The starting design was a 69-residue helical minibinder directed against an integron gene cassette protein from Hahella.

Target sequence: MNKDIWLIYHKSSLSPRSSINMDGSDYMVGVSAVPAREMMEAIELFKEHLREDYMAPMELWKCVKWGSGDYGLESEIGADIEESVTLAQASNTTITTGISSEFLADLEEELVAVKPG

Starting binder sequence: SVREILEGALEFLRIFGRFSAARKLEELASAEPPLTIESLIEALEKALGRSREEAEKMVRVGAEIARRR

Predicted complex (target, then binder):
Amino acid sequence: MNKDIWLIYHKSSLSPRSSINMDGSDYMVGVSAVPAREMMEAIELFKEHLREDYMAPMELWKCVKWGSGDYGLESEIGADIEESVTLAQASNTTITTGISSEFLADLEEELVAVKPG
Amino acid sequence: SVREILEGALEFLRIFGRFSAARKLEELASAEPPLTIESLIEALEKALGRSREEAEKMVRVGAEIARRR
């Protein structure tokens, strides 16, 4: 029985204890590929995944099913959505692709045009 | 060493899910191993595809990761 892959676009906190926080950033921006049968399950699994690594969602921008055609952020921040989906499918776990706040500060002028709102 | 800084940068890219950049950096380094910080910056610039400033910052992050190990 195959799950769908849900793409969650978000800004999430990083802490000094987060395994991915190797550069001392306060937050990250990215897309998380989440295997789940429905949207609400995907959001709950995403939150649990963050909590397990001492992170918390700060903003959730959108949640779309992979294959719907609502993608972005790849050229803007170097996110790898297709490979993240492939890895999420293979592992049945949440795979996150994004950029830390320390690197986002240098790109903030360019990202204003791509952020919803 | 330059090699240790390269490995730190690769680790950082992979952990943030920047797989294409990591793969391209690894390919460039396999073809021509960077022997200097300048050549590492150049390889990162190509792999990241954005700016030399971003590549330079990535070298500093890679160096910090390498120093912690």

The binder's first helix lay against Ile20 and Met22 of the target, with its Phe16 reaching the target strand at Gly98 to Ser100. Its second helix met the target helix bearing Asp80, Glu83 and Leu87, and its fourth covered the target's Phe103. All structures and binding changes described here came from computational prediction, and none was measured. Each mutant was compared with the template, meaning the best design up to that point.

## Mutant 1: I15A

With I15A, predicted binding went up. In the first helix, the binder's Ile15 had rested against Ile20 and Met22 of the target, whereas alanine touched only Ile20. A gain from a shorter side chain suggested that space was tight here and that a methyl group let the helix sit more comfortably. The mutant became the template.

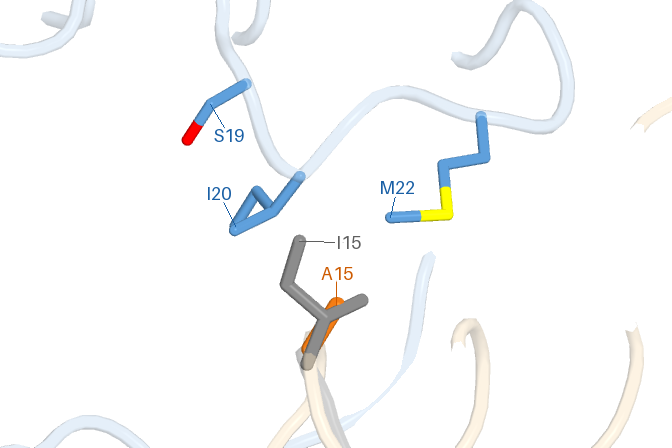
The I15A swap near target Ile20 and Met22, with the old side chain in gray, the new one in orange and target residues in blue. The close-ups each come from a single predicted structure, whose polar contacts are dashed; the text counts only contacts that most of the models share.

## Mutant 2: F19P

The computed verdict on F19P was sharply reduced binding. The binder's Phe19, early in the second helix, had lain against the target's Glu83, Leu87 and Ile95, and with proline no reliable pose emerged. Proline lacks both the broad aromatic face and a backbone NH for hydrogen bonding, and either loss could have mattered. The swap was dropped.

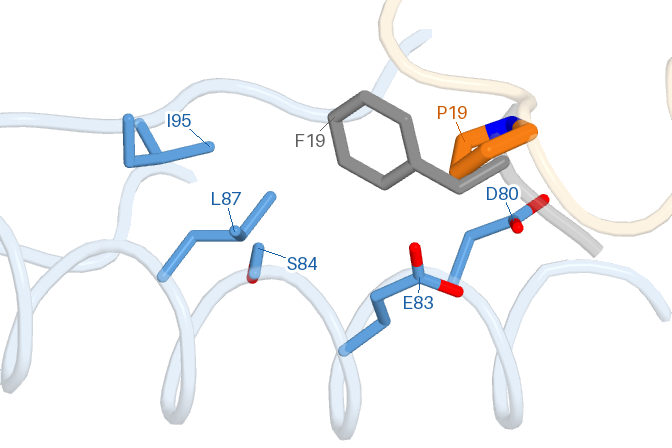
The F19P swap beside target Asp80, Glu83, Leu87 and Ile95.

## Mutant 3: A15M

The predicted affinity of the A15M mutant came out behind the template's. Methionine touched the target's Ile20, just as alanine had, and found no new partner. Its extra length probably added crowding without useful packing, and Ala15 was retained.

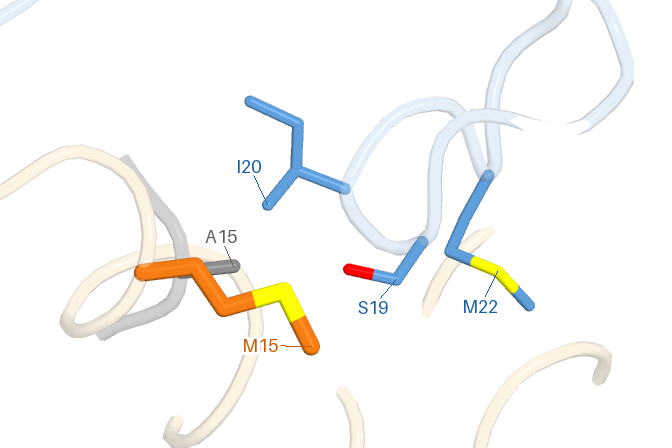
The A15M swap near target Ser19, Ile20 and Met22.

## Mutant 4: S20D

The binder bearing S20D was predicted to stick to the target better than the template. Its Ser20, near the start of the second helix, had hydrogen-bonded to the target's Asp80 through both side chain and backbone. Aspartate kept only the backbone bond and packed against the target's Ala79.

Elsewhere, the binder's Arg18 and Arg50 formed salt bridges with the target's Glu76, and Arg18 also settled against the target's Ile77. The binder's Glu54 lost touch with target Phe103, and its Lys57 lost a salt bridge to target Asp106. An acid next to Asp80 was not an obvious fit, so the benefit may have come from this wider rearrangement. S20D joined I15A in the template.

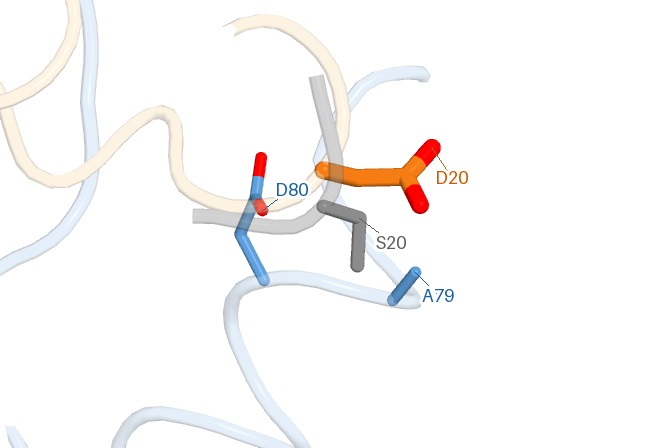
The S20D swap beside target Ala79 and Asp80.

## Mutant 5: R50E

With R50E, the binder's modelled hold on the target loosened greatly. Arg50, in a binder loop, had paired with the target's Glu76 and hydrogen-bonded to the backbone of its Phe103. The mutant could not be placed with confidence, plausibly because glutamate set a negative charge against Glu76. Arginine stayed.

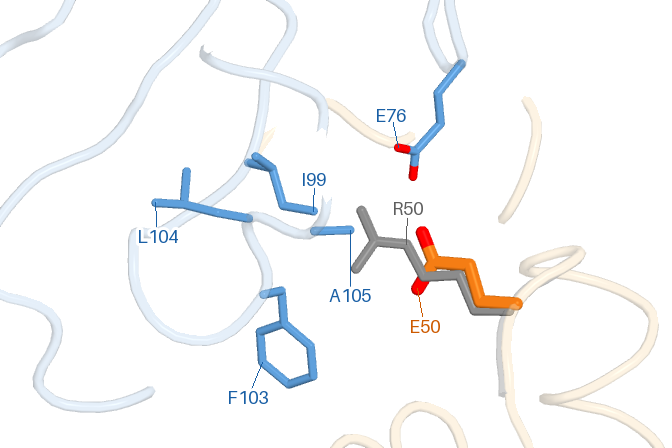
The R50E swap, laid onto the template's pose, near target Glu76 and Phe103.

## Mutant 6: R18H

For R18H, predicted binding fell steeply. From the loop between the binder's first two helices, Arg18 had formed salt bridges with the target's Glu76 and Asp80 while leaning on its Ile77. Histidine, which gave no dependable pose, is shorter and mostly neutral, and was presumably unable to span these acids. The template was unchanged.

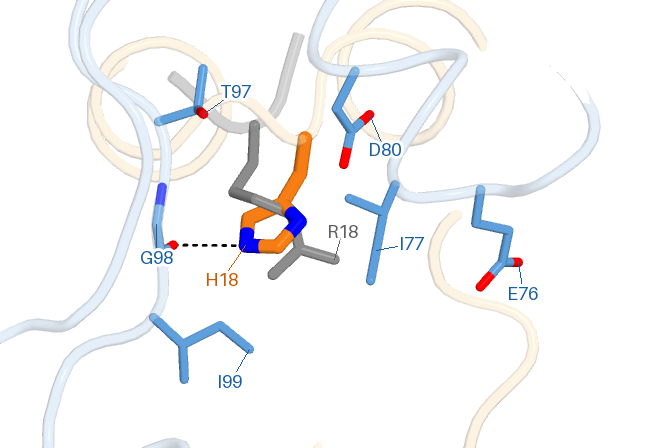
The R18H swap near target Glu76, Ile77 and Asp80.

## Mutant 7: V61S

The verdict on V61S was much weaker predicted binding. Val61, on the binder's fourth helix, had packed against the target's Asp23 and Phe103, and the serine mutant had no well-defined placement. A small hydroxyl side chain was probably a poor substitute for valine's nonpolar surface beside an aromatic ring. Valine was kept.

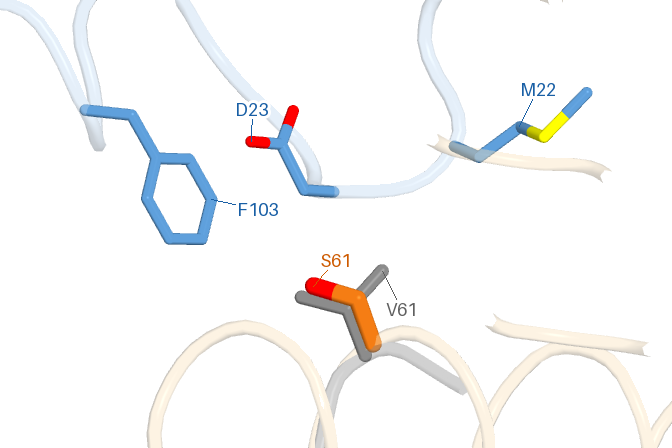
The V61S swap, laid onto the template's pose, near target Met22, Asp23 and Phe103.

## Mutant 8: F16H

The expected affinity of the F16H mutant came out far behind the template's. The binder's Phe16, at the end of the first helix, had nestled among the target's Leu14, Ile20, Met28, Gly98, Ile99 and Ser100, with a main-chain hydrogen bond to Gly98. Histidine yielded no trustworthy pose. Its smaller, polar ring likely suited this largely hydrophobic pocket poorly, and the swap was discarded.

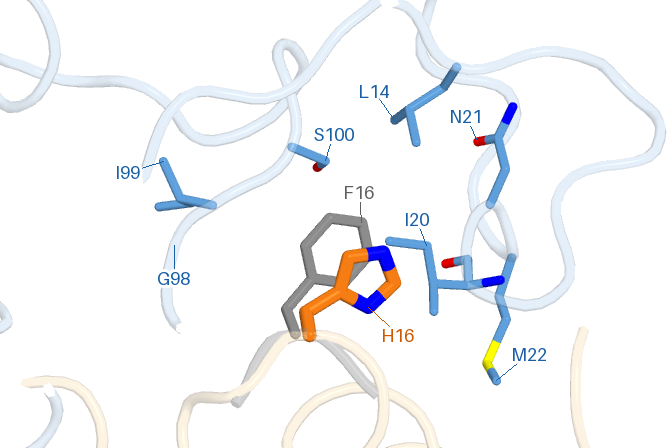
The F16H swap, laid onto the template's pose, among target Leu14, Ile20, Gly98, Ile99 and Ser100.

## Mutant 9: I65L

The binder bearing I65L was modelled as sticking far less well than the template. Both residues touched the target's Met22 from the fourth helix, but with leucine the binder shifted. Its Arg18 came away from target Ile77, and its Arg50 lost the salt bridge to target Glu76. Since the two side chains differ only in branching, shape seemed to matter for seating the binder. Isoleucine remained.

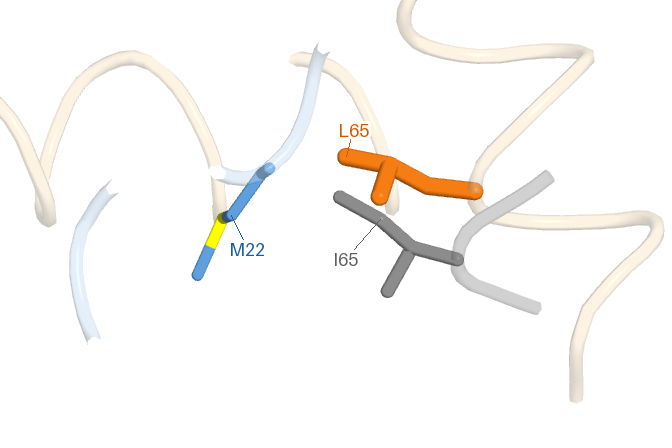
The I65L swap beside target Met22.

## Mutant 10: A15D

With A15D, the predicted grip on the target slackened markedly. In the current template, the binder's Ala15 touched both Ile20 and Met22 of the target. Aspartate left the pose uncertain, probably because burying a larger, charged group against these nonpolar residues was costly. It was not adopted.

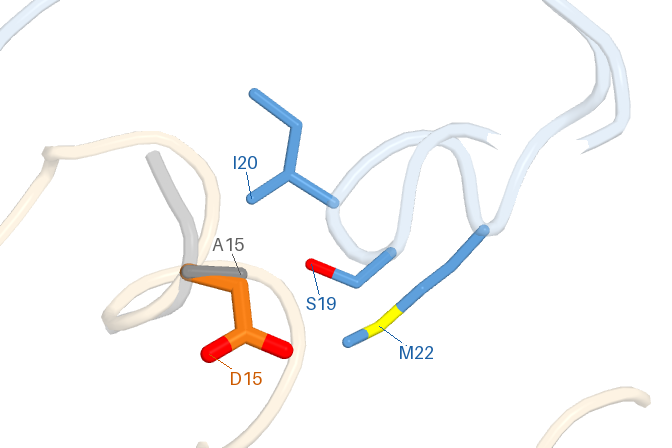
The A15D swap, laid onto the template's pose, near target Ile20 and Met22.

## Mutant 11: A15H

Computed binding dropped substantially for A15H. Histidine kept alanine's contacts with the target's Ile20 and Met22, and the binder's Lys57 gained a salt bridge to target Glu102. However, the binder's Phe16 no longer reached target Leu14, suggesting that the added bulk had disturbed its fit in the pocket. Alanine stayed in place.

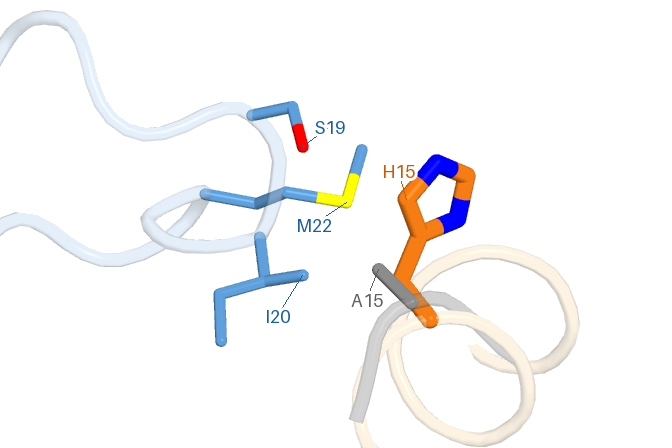
The A15H swap near target Ser19, Ile20 and Met22.

## Mutant 12: E11Y

The modelled verdict on E11Y was greatly reduced binding. Glu11, in the binder's first helix, had packed against the target's Met22, and no credible pose was found with tyrosine. The ring may have been too bulky, although the contacts alone did not explain so large a loss. Glutamate was retained.

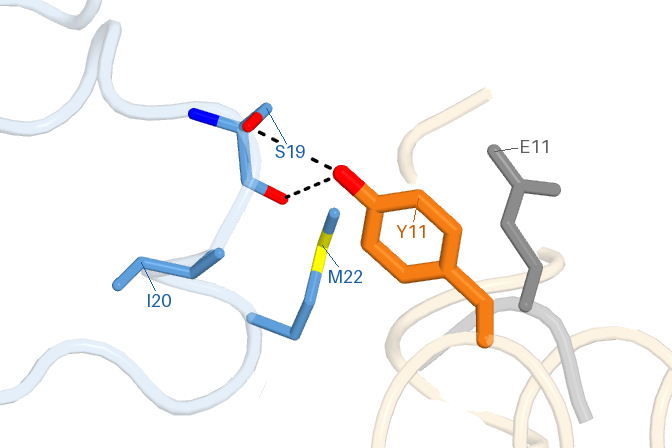
The E11Y swap near target Ser19, Ile20 and Met22.

## Mutant 13: R18S

The R18S mutant's predicted affinity came out well behind that of the template. Serine had neither the charge to pair with the target's Glu76 and Asp80 nor the length to cover its Ile77, and the pose was unresolved. Together with R18H, this pointed to a need for a long, positive side chain, so Arg18 was kept.

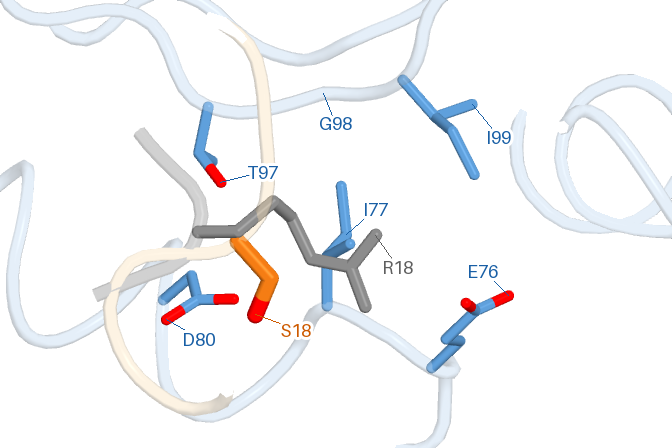
The R18S swap, laid onto the template's pose, near target Glu76, Ile77 and Asp80.

## Mutant 14: A15G

The binder carrying A15G was expected to stick much more weakly than the template. Where alanine had packed on the target's Ile20 and Met22, glycine only grazed Ile20. The binder's Arg18 also lost its contacts with target Glu76, Ile77 and Asp80. New links from binder Arg50 to the backbone of target Glu76, and from binder Lys57 to target Glu102 and Asp106, evidently did not compensate. Alanine's methyl group probably provided both packing and helix stability, and it was retained.

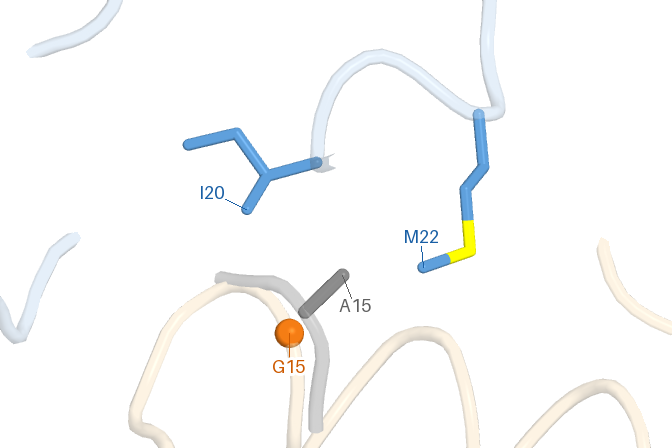
The A15G swap beside target Ile20 and Met22.

## Mutant 15: F16M

With F16M, the computed hold on the target loosened considerably. Methionine preserved the main-chain bond to the target's Gly98 and still touched its Ile20, Met28, Ile99 and Ser100, but no longer packed against Leu14 or Gly98. Taken with F16H, this implied that the pocket favored a side chain both nonpolar and broad enough to fill it. Phenylalanine remained.

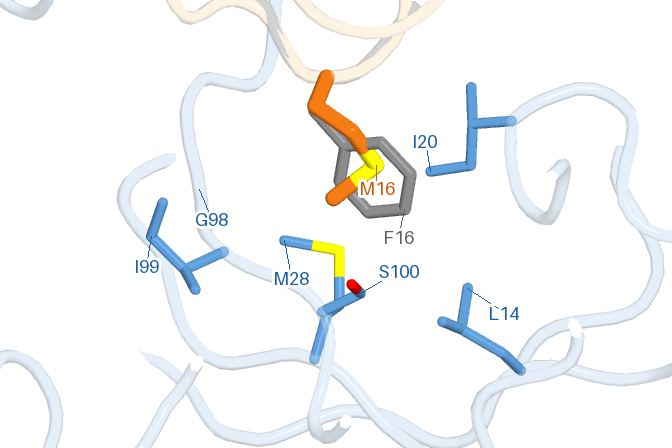
The F16M swap among target Leu14, Ile20, Met28, Gly98, Ile99 and Ser100.

## Mutant 16: F12A

For F12A, predicted binding went down sharply. Phe12, on the binder's first helix, had spanned the target's Met22, Asp23 and Phe103, and the alanine mutant lacked a convincing pose. Removing the ring likely left a gap between these two target loops. The swap was set aside.

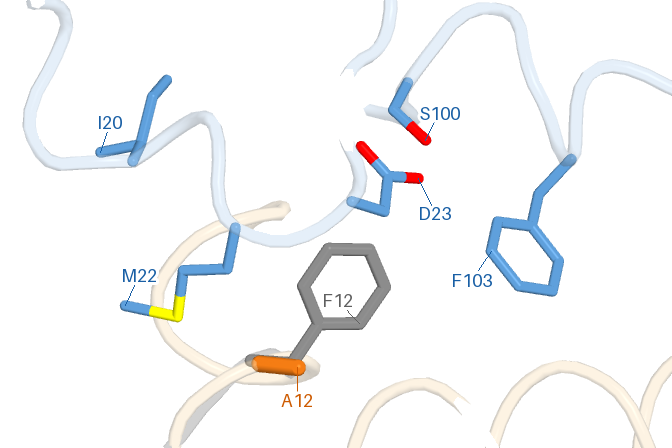
The F12A swap, laid onto the template's pose, near target Met22, Asp23 and Phe103.

## Mutant 17: A15F

The verdict on A15F was a large fall in predicted binding. A phenyl ring replaced the methyl group facing the target's Ile20 and Met22, and the binder could no longer be positioned reliably. Although its chemistry matched these neighbors, the ring was probably too large for the space. The template kept Ala15.

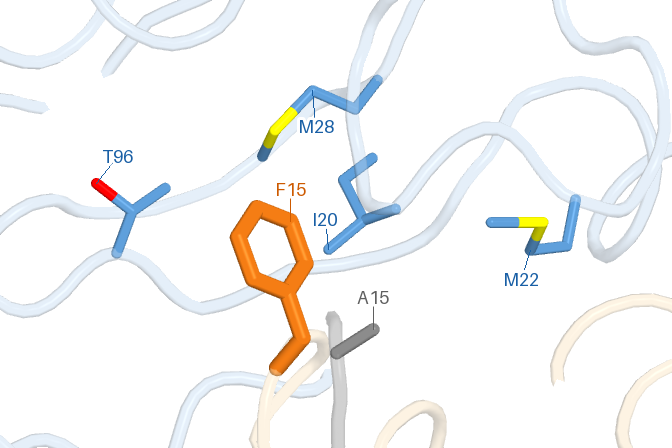
The A15F swap near target Ile20, Met22, Met28 and Thr96.

## Mutant 18: K57V

The modelled affinity of the K57V mutant trailed the template's by a wide margin. From the fourth helix, the binder's Lys57 had lain along the target's Phe103 and hydrogen-bonded to the backbone of its Glu102. Valine gave no firm pose, presumably because it lacked lysine's reach and hydrogen-bonding tip. Lysine stayed.

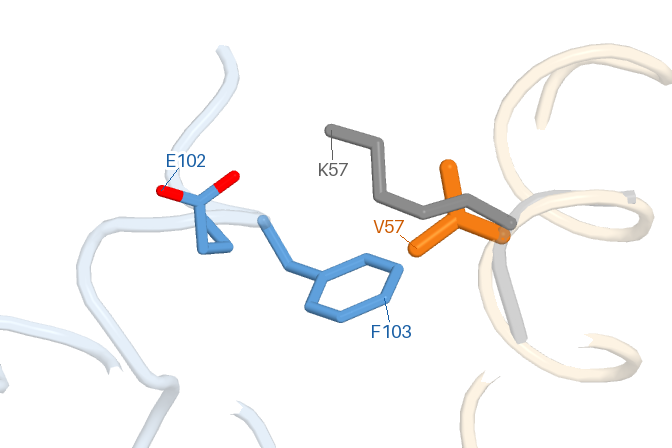
The K57V swap, laid onto the template's pose, beside target Glu102 and Phe103.

## Mutant 19: K46E

The binder bearing K46E was predicted to stick better than the template. Position 46, in the binder's third helix, made no lasting contact with the target as either lysine or glutamate. Elsewhere, the binder's Arg18 gained packing against the target's Glu76. The effect may have been indirect, as the contacts did not explain how it arose. The swap was carried forward.

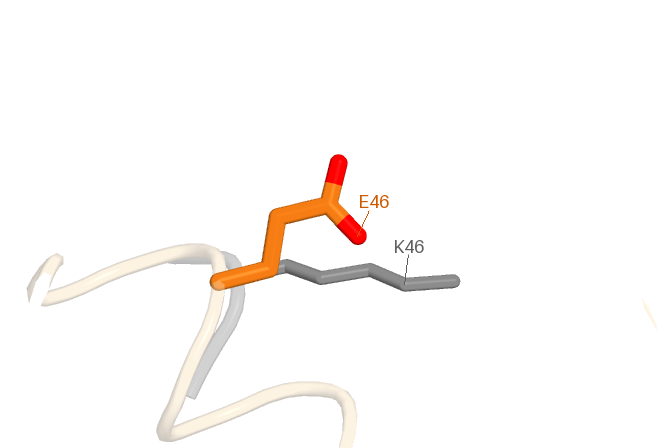
The K46E swap, with no target residue close enough to be drawn.

## The final design and the target's preferences

The best design combined I15A, S20D and K46E. It had a confidently modelled interface and was predicted to bind far better than the starting design.

Final binder sequence: SVREILEGALEFLRAFGRFDAARKLEELASAEPPLTIESLIEALEEALGRSREEAEKMVRVGAEIARRR

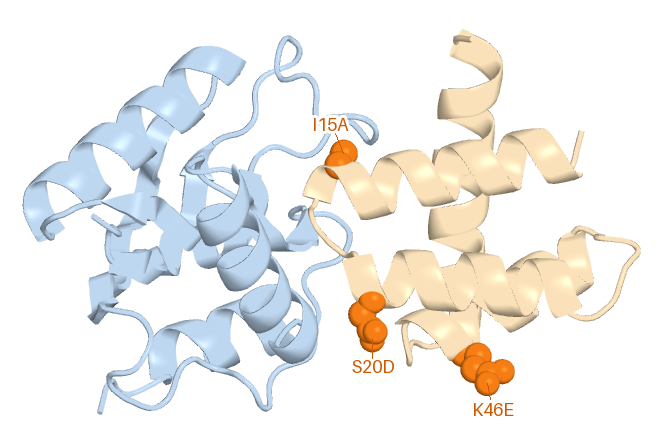
The final complex, with the target in pale blue, the binder in pale orange and the side chains changed from the start as orange spheres.

The predictions favored a closely fitted nonpolar center. On the binder, this meant Phe16 filling the pocket by the target's Leu14, Ile20, Met28 and Ile99, Phe12 spanning target Met22 and Phe103, and Phe19 covering target Leu87 and Ile95. The binder's Val61 and Ile65 completed the packing against target Phe103 and Met22, respectively. Binder position 15 did best with alanine, ahead of glycine and every larger residue tried.

Around this center, the predictions favored long, positive binder side chains: Arg18 facing the target's Glu76 and Asp80, Arg50 facing Glu76, and Lys57 reaching Glu102. Acids helped at binder positions 20 and 46, probably indirectly. The changes they argued against were shortening or reversing those positive side chains, putting small or polar residues in place of the hydrophobic anchors, and introducing proline at binder position 19, tyrosine at 11 or even leucine at 65.